# A nanobody against Protein her-1

The target is Protein her-1 from Spirurina: MHRVAFVGSLILIALPLTFTKPPQYAVEKCCGTKHADCCMESIRFSRPLHCDTMELRSKITIIDCIQSEMYGFAQLSALNFTDVTCCDVFADNDNDAESECENVCVAVMQMAGLRNDRKLRKIKTCMKRNPLYRCFLRCVQWNHESSAAFVFEEHCSWRNKMLPGKLYLGDELRV

The starting nanobody, numbered sequentially along its chain: QVQLQESGGGLVQPGGSLRLSCAASGTTEGIKKQGWYRQAPGKERELVASIGGFDFPSYAESVEGRFTISRDNVKNTLYLQMNSLKPEDTAMYYCRDRRYNSWGQGTQVTVSS

All structures and binding effects described here are computed predictions rather than measurements.

## 1. G52D

Introduce G52D and the prediction is a decline in binding. In CDR2, Gly52 only grazes the target's Asp88, and with aspartate there the binder finds no reliable placement. Crowding or repulsion between the two carboxylates could be responsible.

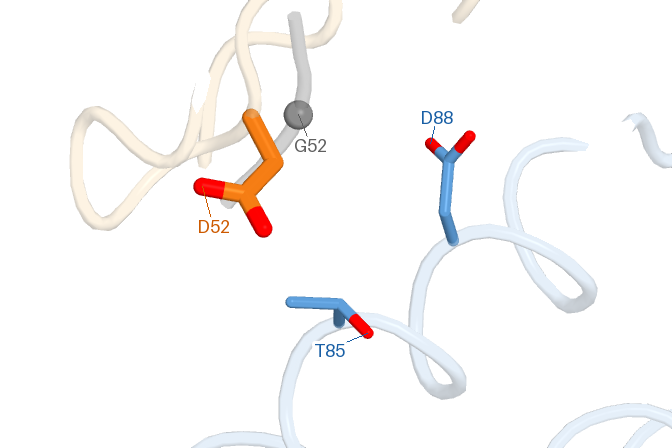
G52D beside the target's Thr85 and Asp88, with the old side chain gray, the new one orange and target residues blue. Dashes in these pictures mark polar contacts in a single prediction; the text counts only contacts that most of the models share.

## 2. K33Y

If the binder takes on K33Y, its engagement with the target will likely be enhanced. Lys33 in CDR1 lies against the target's Asp88 and Ala91, forming a salt bridge with Asp88. Tyrosine gives up the bridge but touches both residues and hydrogen-bonds to Glu102, while the binder's Arg99 gains a salt bridge to Asp96. These gains apparently outweigh the lost charge pair, and the variant becomes the running best.

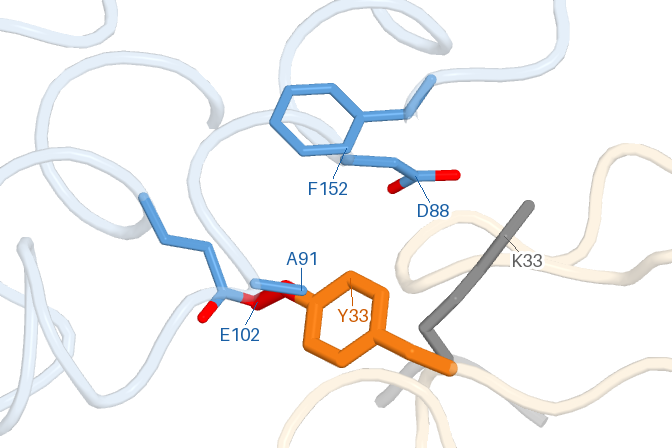
K33Y with the target's Asp88, Ala91, Glu102 and Phe152.

## 3. R98E

The binder with R98E is predicted to underperform the running best by a wide margin. Arg98 in CDR3 hydrogen-bonds to the backbone of the target's Asp88 and rests against Phe152. Glutamate cannot donate that bond and brings negative charge to an acidic surface, which may explain why no dependable complex emerges.

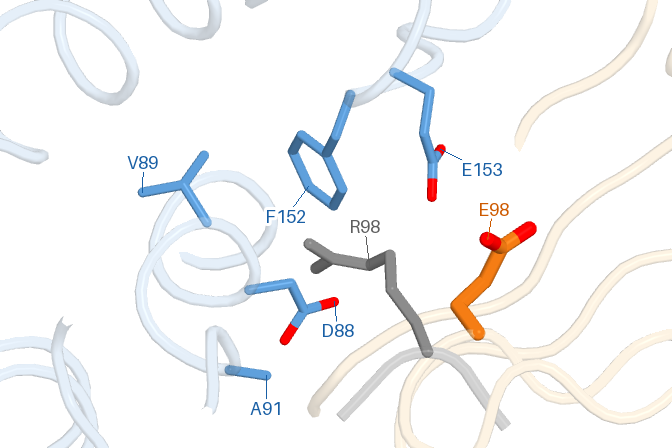
R98E with the target's Asp88, Phe152 and Glu153.

## 4. R98I

There is reason to expect that R98I makes binding much weaker. Isoleucine avoids glutamate's negative charge, yet the binder's placement is again uncertain. The position seems to need something both replacements lack: a long, positive side chain that donates hydrogen bonds to the target's backbone.

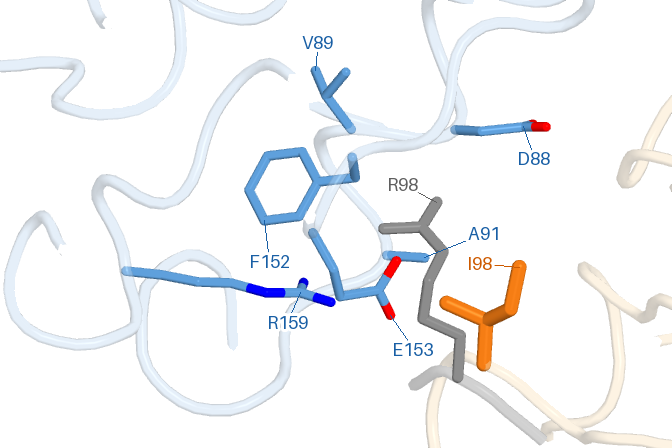
R98I with the target's Asp88, Val89 and Phe152.

## 5. Y33K, G52A and R99W

Introduce Y33K, G52A and R99W together and the computed result is a steep decline in binding, with no trustworthy arrangement of the complex. The swaps undo the tyrosine's gain, enlarge the binder's residue 52 and remove Arg99. That CDR3 arginine forms salt bridges with the target's Asp96 and Glu102 and hydrogen-bonds to Asn93 and the backbone of Phe90 and Asp96. Tryptophan cannot reproduce this network, but no single swap can be assigned the blame.

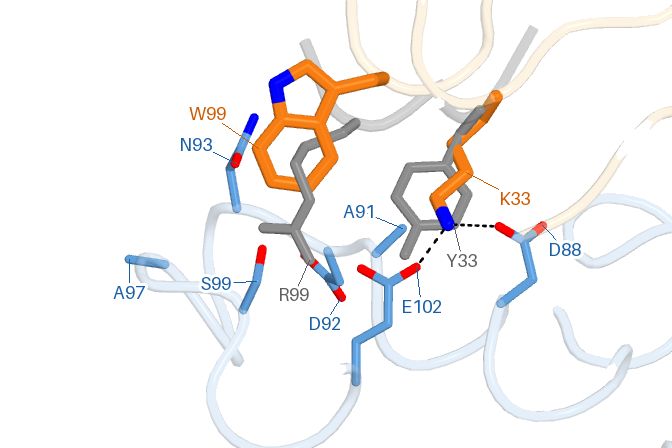
R99W and Y33K with the target's Asp88, Ala91, Asn93 and Glu102.

## 6. Y33Q, F56H and R98G

If the binder takes on Y33Q, F56H and R98G, its engagement will likely be severely impaired. It loses Tyr33's ring and Arg98's side chain, while a more polar histidine replaces CDR2's Phe56, which lies across the target's Leu56, Ile60, Val84 and Thr85. No credible binding geometry results. The outcome fits the earlier losses at position 98, although the three effects cannot be separated.

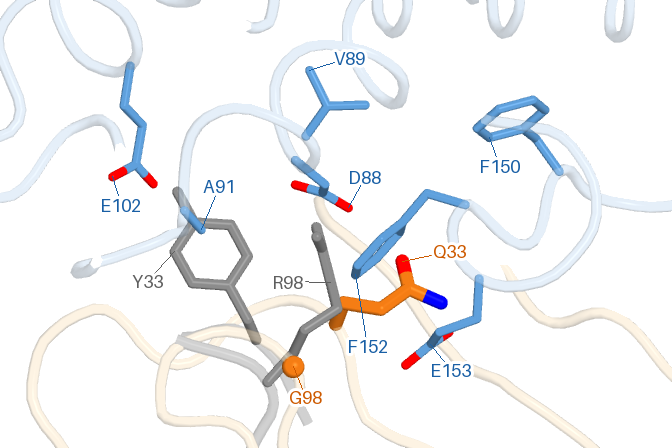
Y33Q and R98G with the target's Asp88, Ala91, Glu102 and Phe152.

## 7. G53H

The binder with G53H is predicted to outbind the running best. Gly53 in CDR2 makes only glancing contact with the target's Asp88, whereas histidine hydrogen-bonds to Glu102 and leans against Val106. Its ring, both flat and polar, seems suited to this boundary between acidic and nonpolar surfaces. The swap is carried forward.

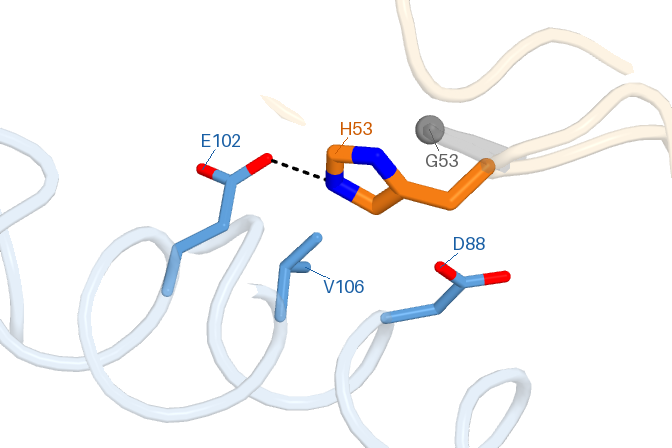
G53H with the target's Asp88, Glu102 and Val106.

## 8. F54G

There is reason to expect that F54G makes binding weaker. Phe54 in CDR2 nestles among the target's Leu56, Phe81, Val84, Val106 and Gln110. Glycine retains just a faint touch on Leu56, presumably leaving this largely hydrophobic pocket unfilled.

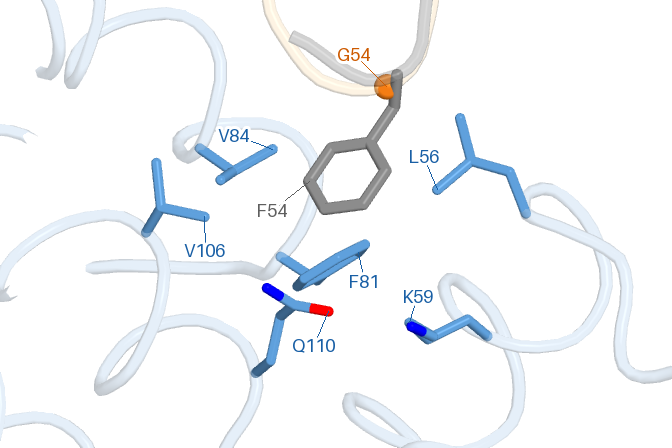
F54G with the target's Leu56, Phe81, Val84, Val106 and Gln110.

## 9. I31N

Introduce I31N and the model gives an improvement in binding. Neither residue at this CDR1 position makes lasting contact with the target. Elsewhere, the binder's Tyr33 leaves Ala91 and Glu102, losing its hydrogen bond, and meets Phe152; the binder's Arg98 gains contact with Val89, including a hydrogen bond to its backbone. The benefit may be indirect, through loop positioning, but the contacts do not establish a cause. Asn31 is kept.

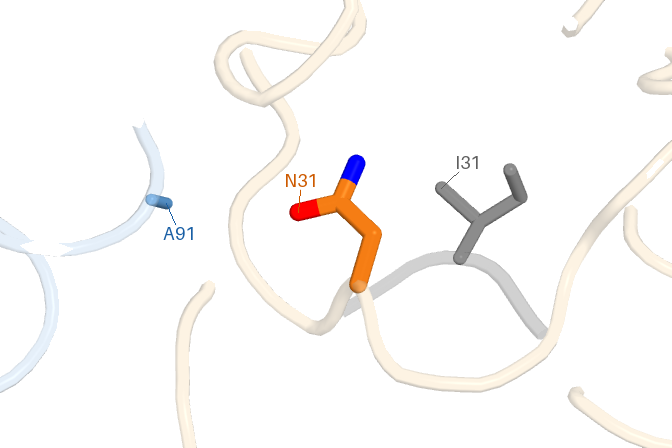
I31N near the target's Ala91, with the old binder laid onto the new pose.

## 10. F56T

If the binder takes on F56T, its engagement will likely be impaired. Its Phe56 now covers the target's Leu56, Ile60, Thr82, Val84 and Thr85, of which threonine reaches only Thr85. The binder's Tyr33 also loses Phe152. A short, polar side chain probably covers too little of this patch.

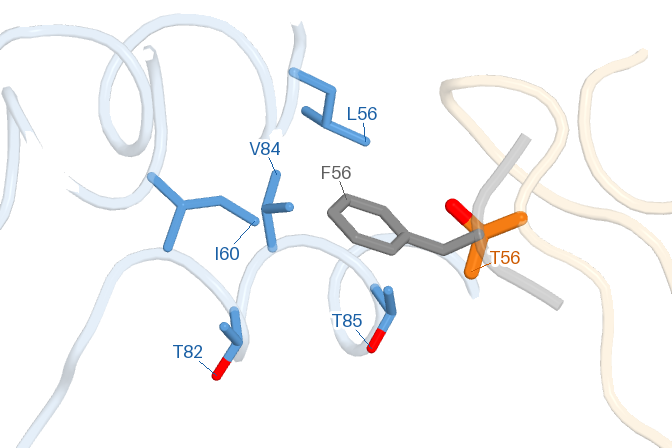
F56T with the target's Leu56, Ile60, Thr82, Val84 and Thr85.

## 11. G30R, F56L and R98K

The binder with G30R, F56L and R98K is predicted to outbind the running best, and all three swaps are retained. Position 30 in CDR1 has no persistent target contact before or after. The binder's new Leu56 covers less than phenylalanine but still touches the target's Leu56 and Thr85. Lys98 preserves arginine's hydrogen bonds to the backbone of Asp88, Val89 and Ala91, and stays against Phe152.

The binder's Ser58 and Tyr59 also engage the target's Ala149, the latter backbone to backbone. Its Arg99 trades a backbone bond with Ala91 for one with Asn93, and its Tyr100 leaves Asn93. Credit belongs to the combination, since no swap is tested alone.

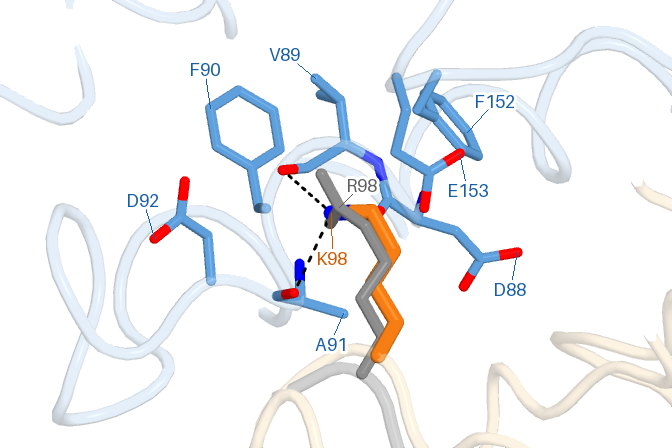
R98K with the target's Asp88, Val89, Ala91 and Phe152.

## 12. L56K

There is reason to expect that L56K makes binding weaker. Lysine keeps the target's Thr85 but loses its Leu56. The Ala149 contacts disappear, and the binder's Arg99 and Tyr100 revert to their earlier partners. Taken with the threonine result, this suggests that position 56 needs a hydrophobic side chain reaching the target's Leu56.

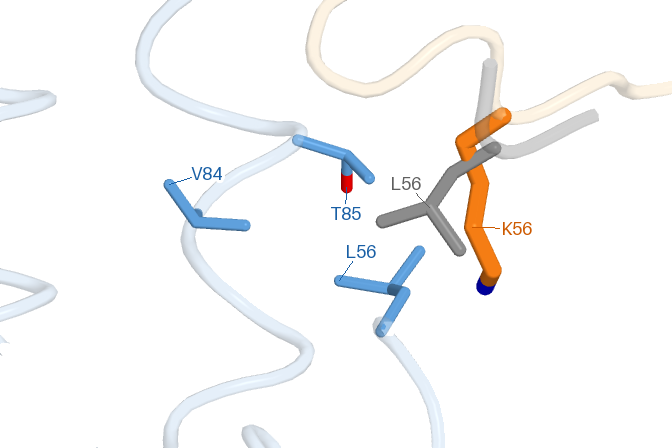
L56K with the target's Leu56, Val84 and Thr85.

## 13. N31D

Introduce N31D and the prediction is essentially no shift in binding. Neither side chain holds a steady contact with the target, so the added charge probably has little to act on. The running best keeps Asn31.

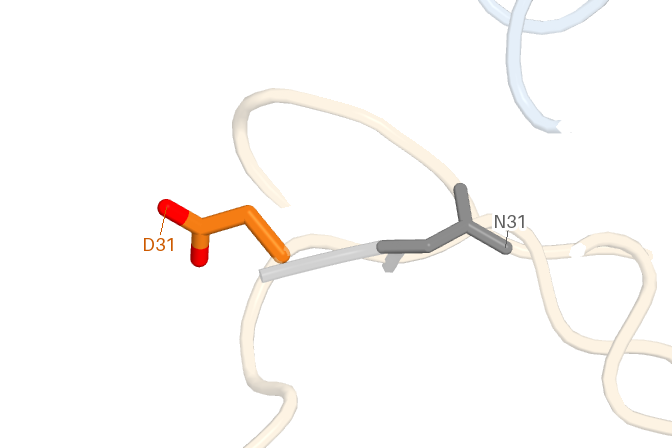
N31D, with the old binder laid onto the new pose and no target residue close enough to draw.

## 14. F54D

If the binder takes on F54D, its engagement will likely be greatly impaired. Aspartate touches only the target's Leu56, abandoning Phe81, Val84, Val106 and Gln110, and the Ala149 contacts are lost too. Like glycine, it fails to fill the pocket, and a charge in such nonpolar surroundings probably adds a further cost.

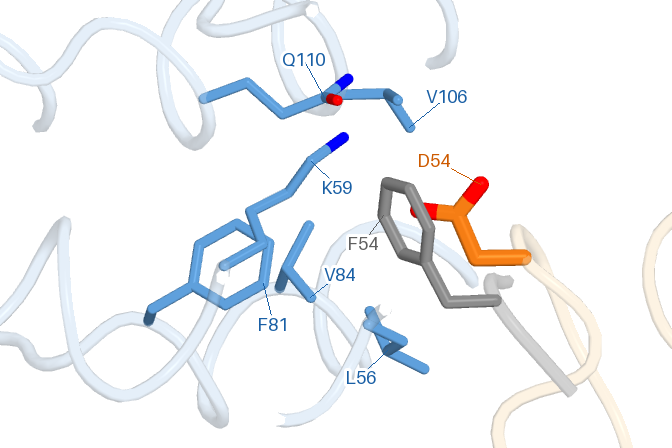
F54D with the target's Leu56, Phe81, Val84, Val106 and Gln110.

## 15. R30H

The binder with R30H is predicted to roughly match the running best. Neither residue engages the target consistently, suggesting that arginine's charge matters little here. Arg30 stays.

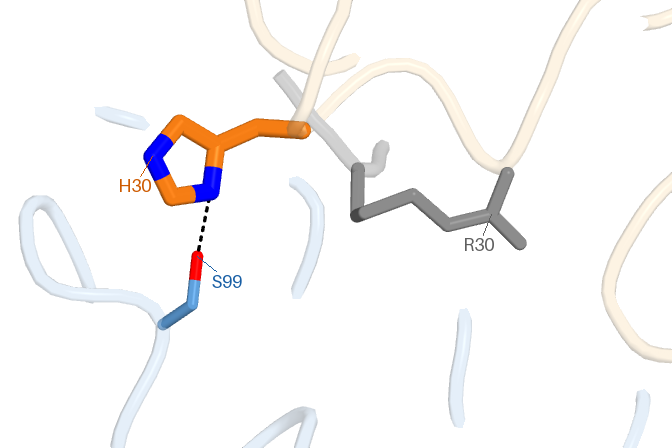
R30H with the target's Ser99.

## What the target wants from a binder

The best design overall is variant 11, carrying G30R, I31N, K33Y, G53H, F56L and R98K. Its interface is modelled confidently, and its predicted binding is far better than that of the starting nanobody.

Final sequence: QVQLQESGGGLVQPGGSLRLSCAASGTTERNKYQGWYRQAPGKERELVASIGHFDLPSYAESVEGRFTISRDNVKNTLYLQMNSLKPEDTAMYYCRDKRYNSWGQGTQVTVSS

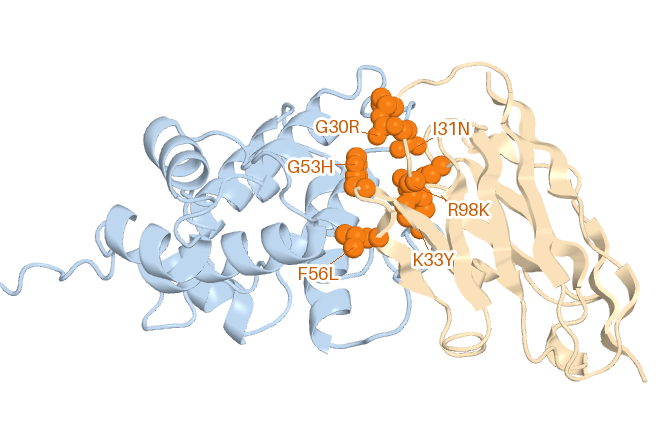
The final complex, with the target pale blue, the binder pale orange and side chains that differ from the start as orange spheres.

The predictions favor hydrophobic side chains in CDR2: phenylalanine at binder position 54 for the pocket around the target's Phe81, Val84 and Val106, and leucine or phenylalanine at 56 against the target's Leu56 and Thr85. Beside this patch, they favor the binder's His53 hydrogen-bonding to Asp88 and Glu102, and its Tyr33 against Asp88 and Phe152.

In CDR3, they favor positive side chains that donate hydrogen bonds. Lysine or arginine at 98 engages the target's backbone at Asp88, Val89 and Ala91. Arg99 pairs with Asp96 and Glu102, and Arg96 with Glu153, though neither arginine is varied alone.

The predictions disfavor acidic residues at binder positions 52, 54 and 98, isoleucine at 98, glycine at 54, and threonine or lysine at 56. Positions 30 and 31 make no steady contact and appear more tolerant, although 31 may influence the interface indirectly.